Reshaping a nanobody against a Wenzhouxiangella DUF4136 protein

The target is a DUF4136 domain-containing protein from an unclassified Wenzhouxiangella, possibly just one domain of it: MYRCLAVILIATLTACGGTQVRPYGEHYSPTLPGEVEVFYSFPHEEHNKIGAVDVKRYKPGFSKPTVYDAVEKLQEAGAELGAHAVVVVDSQNIDDRVIRVTAEAIRWPD

The starting binder is a 114-residue nanobody: QVQLVESGGGLVQVGGSLRLSCVVSGSIPNLGIMGWYRQAPGKRREMVADITLAGRTSYAGSVKGRFTISRDNAKKTSYLQMNNVKPEDTGVYYCRLRGLDDYWGQGTQVTVSS

The site centers on a short target strand, E37, V38 and F39. Around it lie helical residues E35, Y68, V71 and Q75, and loop residues V36, Y40, H44, E45, W108 and P109. The surface mixes acidic side chains with aromatic rings, and all three of the nanobody's binding loops, CDR1 to CDR3, reach it. Numbering runs sequentially along each chain and follows no antibody scheme. Every structure and binding effect here comes from computation, with nothing measured in a lab.

1. L53->I/R98->L ranks lower than the starting design. In CDR2, L53 rests against the target's E35 and E37 and hydrogen-bonds to E37 through its backbone, while R98 in CDR3 forms a salt bridge with the target's E45. Leucine cannot replace that charge, and isoleucine branches closer to the backbone. The variant cannot be placed reliably on the target, so either swap could be responsible.

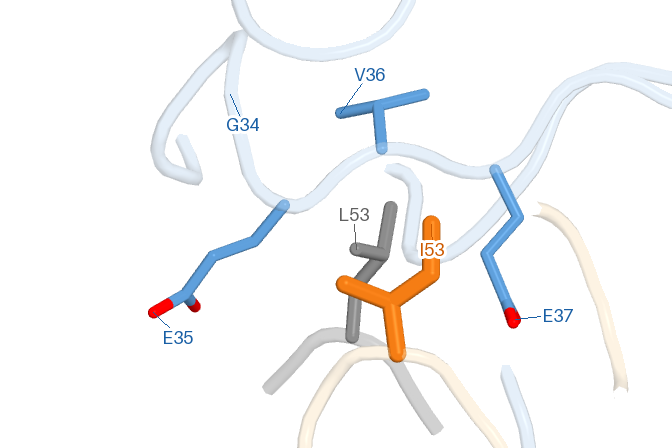
L53->I beside the target's E35 and E37, with the old side chain in gray, the new one in orange and target residues in blue. In every panel, a dashed line is a polar contact in that particular model; only those that persist from model to model count as bonds in the text.

2. With N30->Q/R98->N, predicted binding is weaker. N30 in CDR1 hydrogen-bonds to the backbone of the target's V36, and glutamine's extra length may spoil that geometry. Asparagine at 98 is short and neutral, unable to form the E45 salt bridge. The modelled pose is uncertain, and the starting design stays ahead.

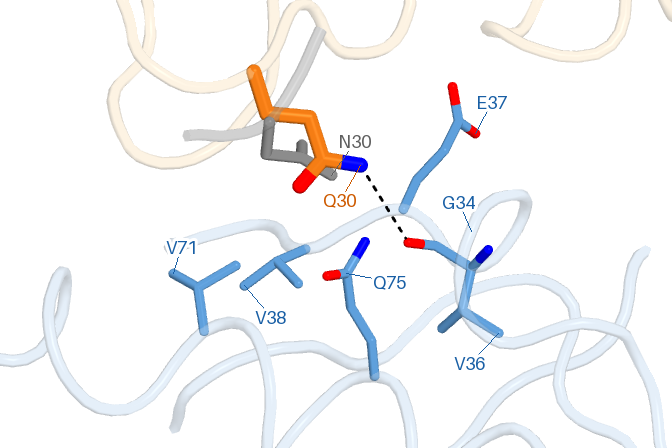
N30->Q among the target's V36, V38, V71 and Q75.

3. N30->S/S58->T is predicted to boost binding. Serine gives up the hydrogen bond to the target's V36 and only brushes V36, V71 and Q75. Position 58 in CDR2 has no lasting contact with the target either before or after. These contacts don't explain the gain, though they suggest the N30 bond is dispensable. Both swaps carry forward into the best design so far.

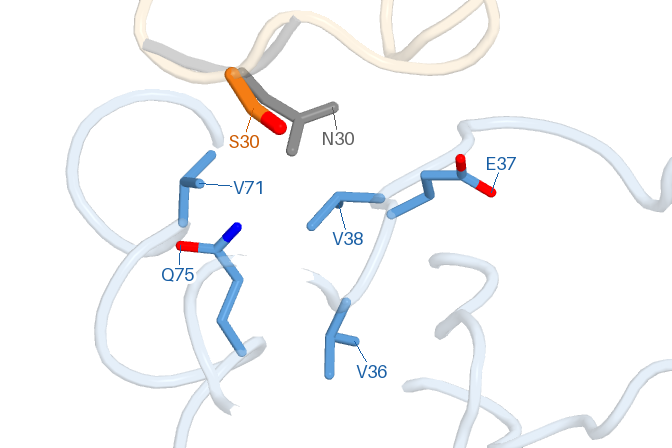
N30->S near the target's V36, V71 and Q75.

4. D50->R/T52->N ranks far lower than the best design so far. D50 in CDR2 sits close to the target's E45, two negative charges together, so arginine looks attractive on paper. T52 only grazes the target's E37 and W108. Yet no dependable pose emerges. Arginine may be too bulky here, or asparagine may be a poor fit at 52.

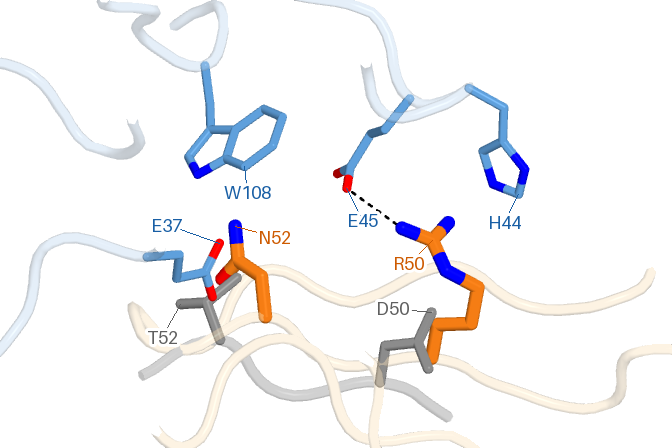
D50->R and T52->N with the target's E37, H44, E45 and W108.

5. I33->Y/L53->D is expected to hurt badly. In the best design so far, I33 in CDR1 nestles against the target's F39 and W108, where a larger tyrosine may not fit. Aspartate at 53 would put a negative charge beside the target's E35 and E37. Both explanations are inferences, since the variant has no well-defined pose.

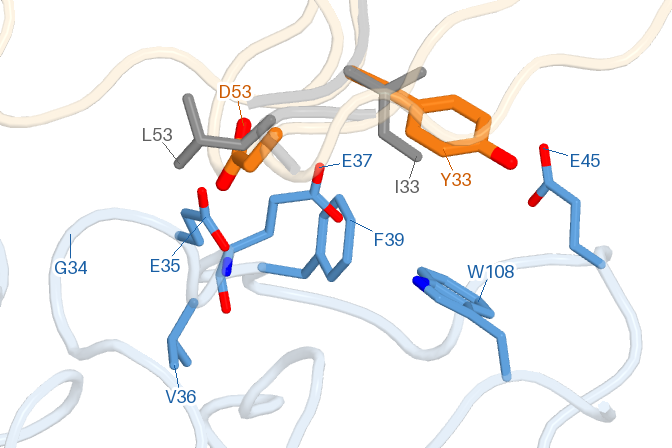
I33->Y and L53->D laid onto the earlier design's pose, with the target's E35, E37, F39 and W108.

6. Predicted binding is stronger with T52->F/D101->Q. Where threonine hardly reached the target, phenylalanine lies against E37, E45 and W108, its broad ring plausibly filling spare room. Glutamine at 101 in CDR3 keeps the hydrogen bond to the target's Y68 while removing a negative charge near an acidic site. Elsewhere, the binder's R98 gains a hydrogen bond to the target's H44, and its I33 loses touch with W108. Either swap may contribute, and both join the best design so far.

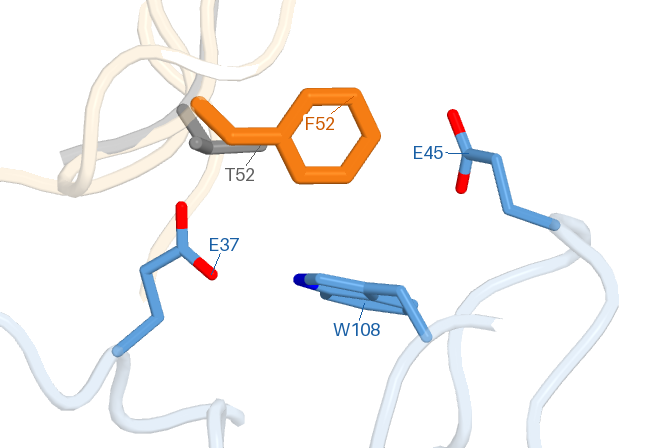
T52->F with the target's E37, E45 and W108.

7. R56->L/R98->Y is predicted to diminish binding sharply. R56 in CDR2 leans on the target's W108, and R98 engages both H44 and E45. The swaps strip positive charge from a binder facing several glutamates, and tyrosine cannot make a salt bridge. That could explain the drop, although the model settles on no trustworthy pose.

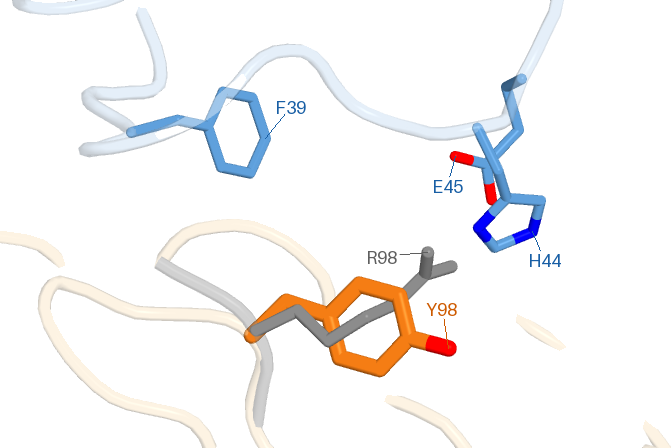
R98->Y laid onto the earlier design's pose, beside the target's F39, H44 and E45.

8. L53->H/L100->Y ranks much lower. L100 in CDR3 is central to the interface: its backbone hydrogen-bonds to the backbone of the target's V38, and it nestles among V38, F39, Y40, V67 and Y68. Tyrosine may be too long for that largely hydrophobic spot, while histidine brings a stiff ring up to the target's E35 and E37. With the pose unresolved, the two effects can't be separated.

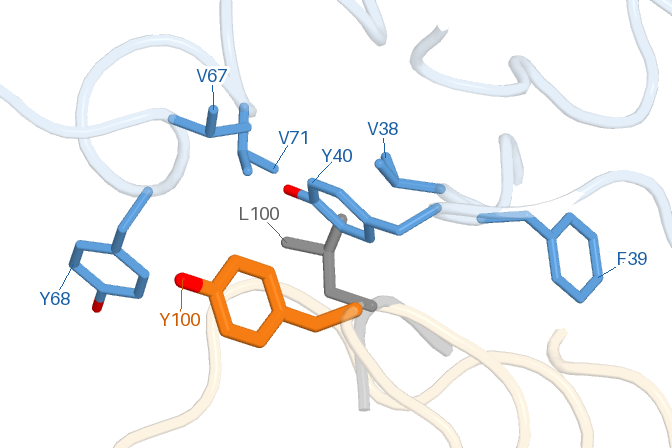
L100->Y among the target's V38, F39, Y40, V67 and Y68.

9. L53->A/Y103->F is expected to help a great deal. Alanine preserves the contacts with the target's E35 and E37, including the backbone hydrogen bond, so leucine's bulk appears unnecessary. In CDR3, Y103 only skims the target's Y68, and phenylalanine makes no persistent contact. The binder's P29 also loses contact with the target's V71, and R98 drops its bond to H44. A smaller residue at 53 may let CDR2 settle more comfortably, but the contacts alone don't account for so large a gain. This becomes the best design so far.

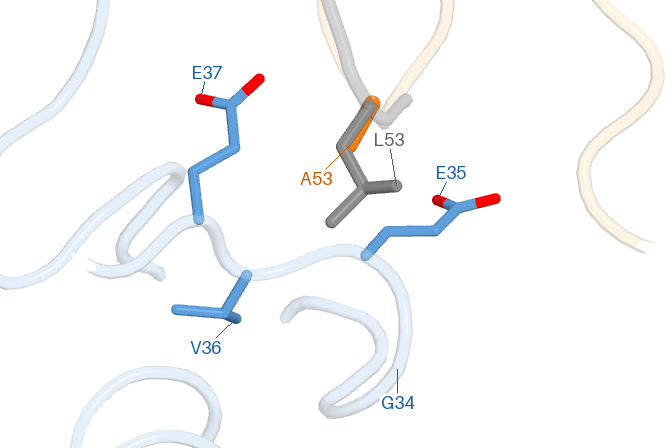
L53->A next to the target's E35, V36 and E37.

10. F52->N/Q101->M makes predicted binding much weaker. Asparagine removes the ring that covers the target's E37 and W108. Q101 both touches and hydrogen-bonds to the target's Y68, and methionine is a poor substitute for its polar amide. Each swap threatens an existing interaction, and the variant's position on the target is unclear.

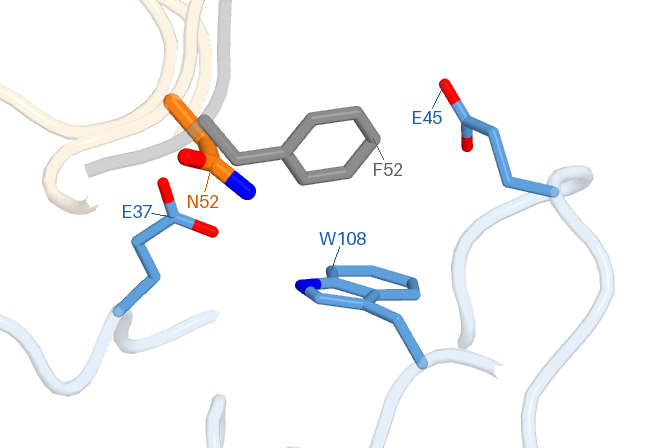
F52->N with the target's E37, E45 and W108.

11. F52->R/R98->L ranks far below the best design so far. Arginine at 52 keeps contact with the target's E37 and W108 and picks up a salt bridge to E45. Leucine at 98 gives up the original bridge and just grazes the target's F39. Supplying the charge from another position is evidently not enough in this pair, perhaps because its geometry matters or because the phenylalanine ring is missed.

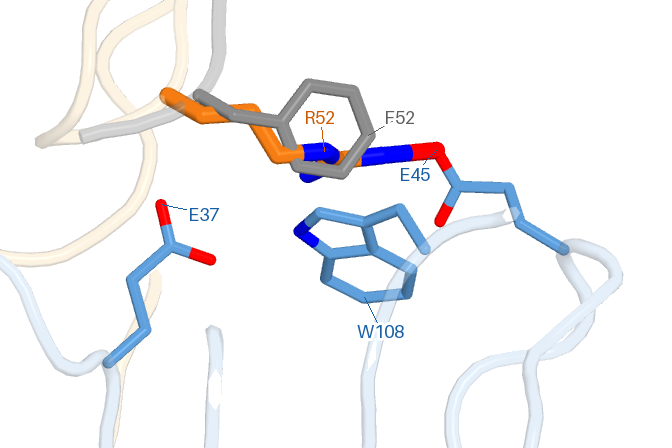
F52->R beside the target's E37, E45 and W108.

12. G32->T/D50->N is predicted to diminish binding greatly. G32 in CDR1 makes only faint contact with the target's E37, but glycine allows backbone shapes that threonine resists. Asparagine at 50 should relieve the repulsion with the target's E45, yet no reliable pose results. Either G32 or D50 may matter to the binder's own structure in a way its target contacts don't reveal.

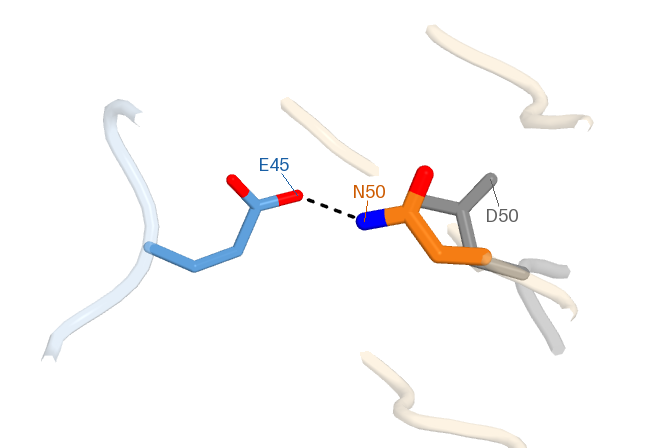
D50->N near the target's E45.

13. P29->F/F52->G is expected to hurt severely. Phenylalanine at 29 in CDR1 rests on the target's Y68, as proline does. Glycine at 52 loses the target's W108 and scarcely reaches E37, and the binder's R56 loses a hydrogen bond to the backbone of the target's P109. The visible damage is in CDR2, which points toward the missing ring without clearing the swap at 29.

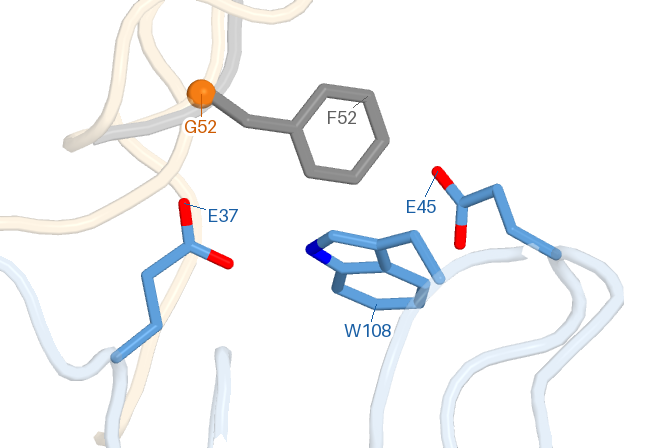
F52->G with the target's E37, E45 and W108.

14. Predicted binding is far weaker for F52->L/A53->L. Leucine at 52 stays hydrophobic but lacks the flat face that phenylalanine offers the target's E37 and W108. Leucine at 53 restores the starting bulk beside the target's E35 and E37. The pose is too uncertain to read, but the result suggests that greasy side chains alone don't satisfy this pair of positions.

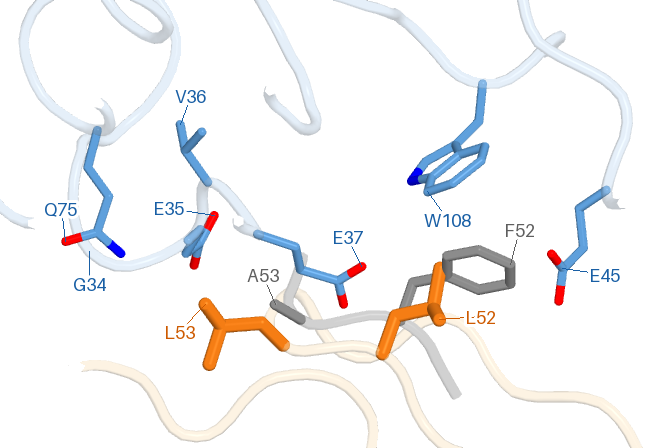
F52->L and A53->L with the target's E35, E37, E45 and W108.

15. F52->S/A53->L also ranks far lower. Here leucine at 53 makes the same contacts as alanine, including the backbone hydrogen bond to the target's E37. Serine at 52 loses the target's W108 and only brushes E37. The binder's P29 regains contact with the target's V71, which doesn't compensate. Lost coverage at 52 is a likely cause, though the larger residue at 53 may add to it.

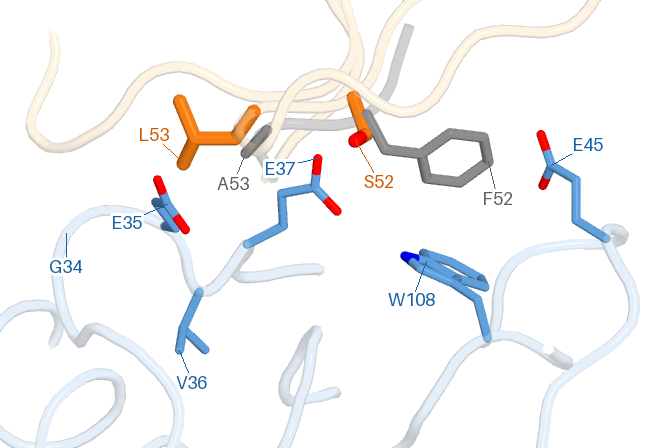
F52->S and A53->L beside the target's E35, E37 and W108.

16. I33->H/R98->N is predicted to diminish binding steeply. I33 touches the target's F39 and W108 in the best design so far, and histidine is a more polar partner for those rings. Asparagine at 98 again removes the charge that pairs with the target's E45. No convincing pose is found, leaving each swap's share unknown.

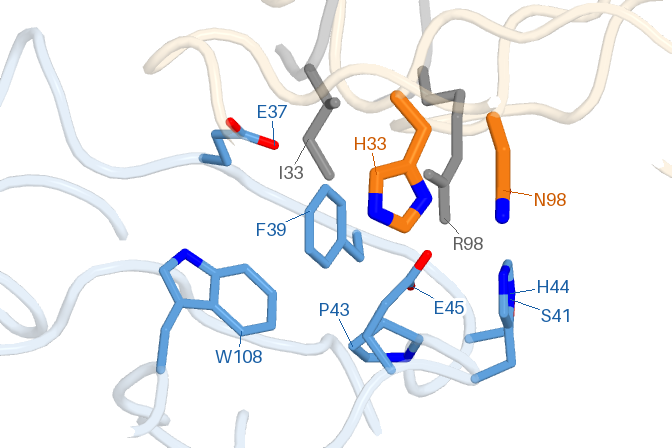
I33->H and R98->N with the target's F39, H44, E45 and W108.

17. With P29->R/L31->V, predicted binding is weaker. Arginine keeps proline's contact with the target's Y68. Valine at 31 in CDR1 sits against the target's E35 and E37, where leucine only skimmed G34, V36 and E37. The contacts don't explain the decline, though losing proline could make the loop floppier.

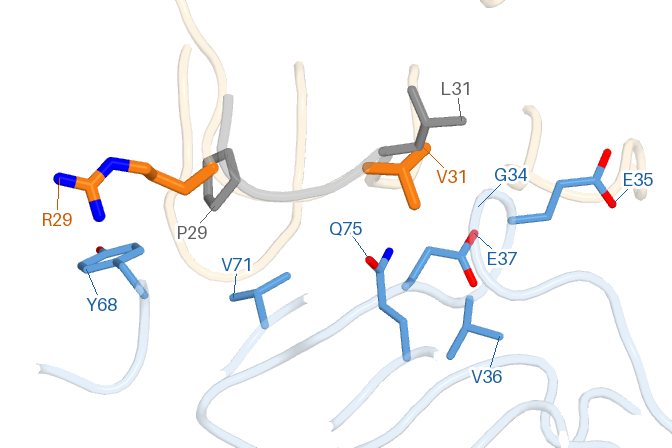
P29->R and L31->V near the target's E35, E37 and Y68.

18. L31->Q/Q101->S ranks much lower. Glutamine at 31 gains a hydrogen bond to the backbone of the target's G34. Serine at 101 still hydrogen-bonds to the target's Y68 but no longer lies against it. That lost contact may matter, or L31 may help shape its own loop. Either way, an added hydrogen bond doesn't guarantee a higher rank.

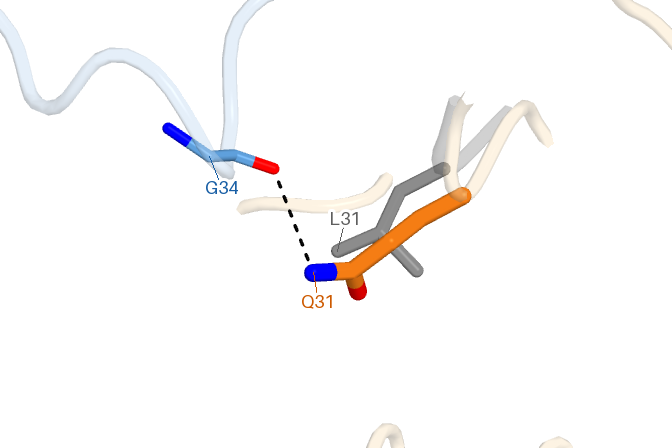
L31->Q beside the target's G34.

The best design overall is variant 9, which carries N30->S/T52->F/L53->A/S58->T/D101->Q/Y103->F. It ranks far above the starting design, and its interface is predicted with confidence.

Its sequence is: QVQLVESGGGLVQVGGSLRLSCVVSGSIPSLGIMGWYRQAPGKRREMVADIFAAGRTTYAGSVKGRFTISRDNAKKTSYLQMNNVKPEDTGVYYCRLRGLQDFWGQGTQVTVSS

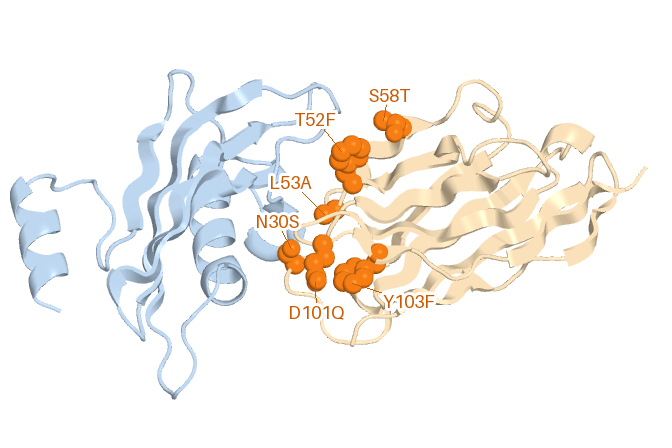
The whole final complex, with the target in pale blue, the binder in pale orange and the side chains that differ from the start as orange spheres.

So what does this target want? Every variant changes two positions, so these lessons rest on patterns across pairs. The predictions favor a binder that holds the target's strand through backbone hydrogen bonds, from A53 to E37 and from L100 to V38. Position 53 does best as a small alanine beside the target's E35, which A54 also touches. Leucine at 100 supplies a compact hydrophobic side chain for the target's V38, F39, Y40 and Y68.

Around that core, the predictions favor an aromatic ring at binder position 52 against the target's E37 and W108, and arginine at 98 to pair with E45. Every variant that replaces F52 or R98 ranks lower. The binder's I33 provides a nonpolar partner for F39 and W108, while R56 rests on W108 and bonds to the backbone of P109. The target's Y68 is met by P29 and by Q101, which offers both surface contact and a hydrogen bond, and a small S30 tucks against V38.

The predictions argue against shrinking the binder's position 52, removing the charge at 98, placing acid or bulk at 53, or putting rings at 33 or 100. They also counsel caution with tempting repairs: both variants that remove the like-charge pairing of the binder's D50 with the target's E45 rank far lower.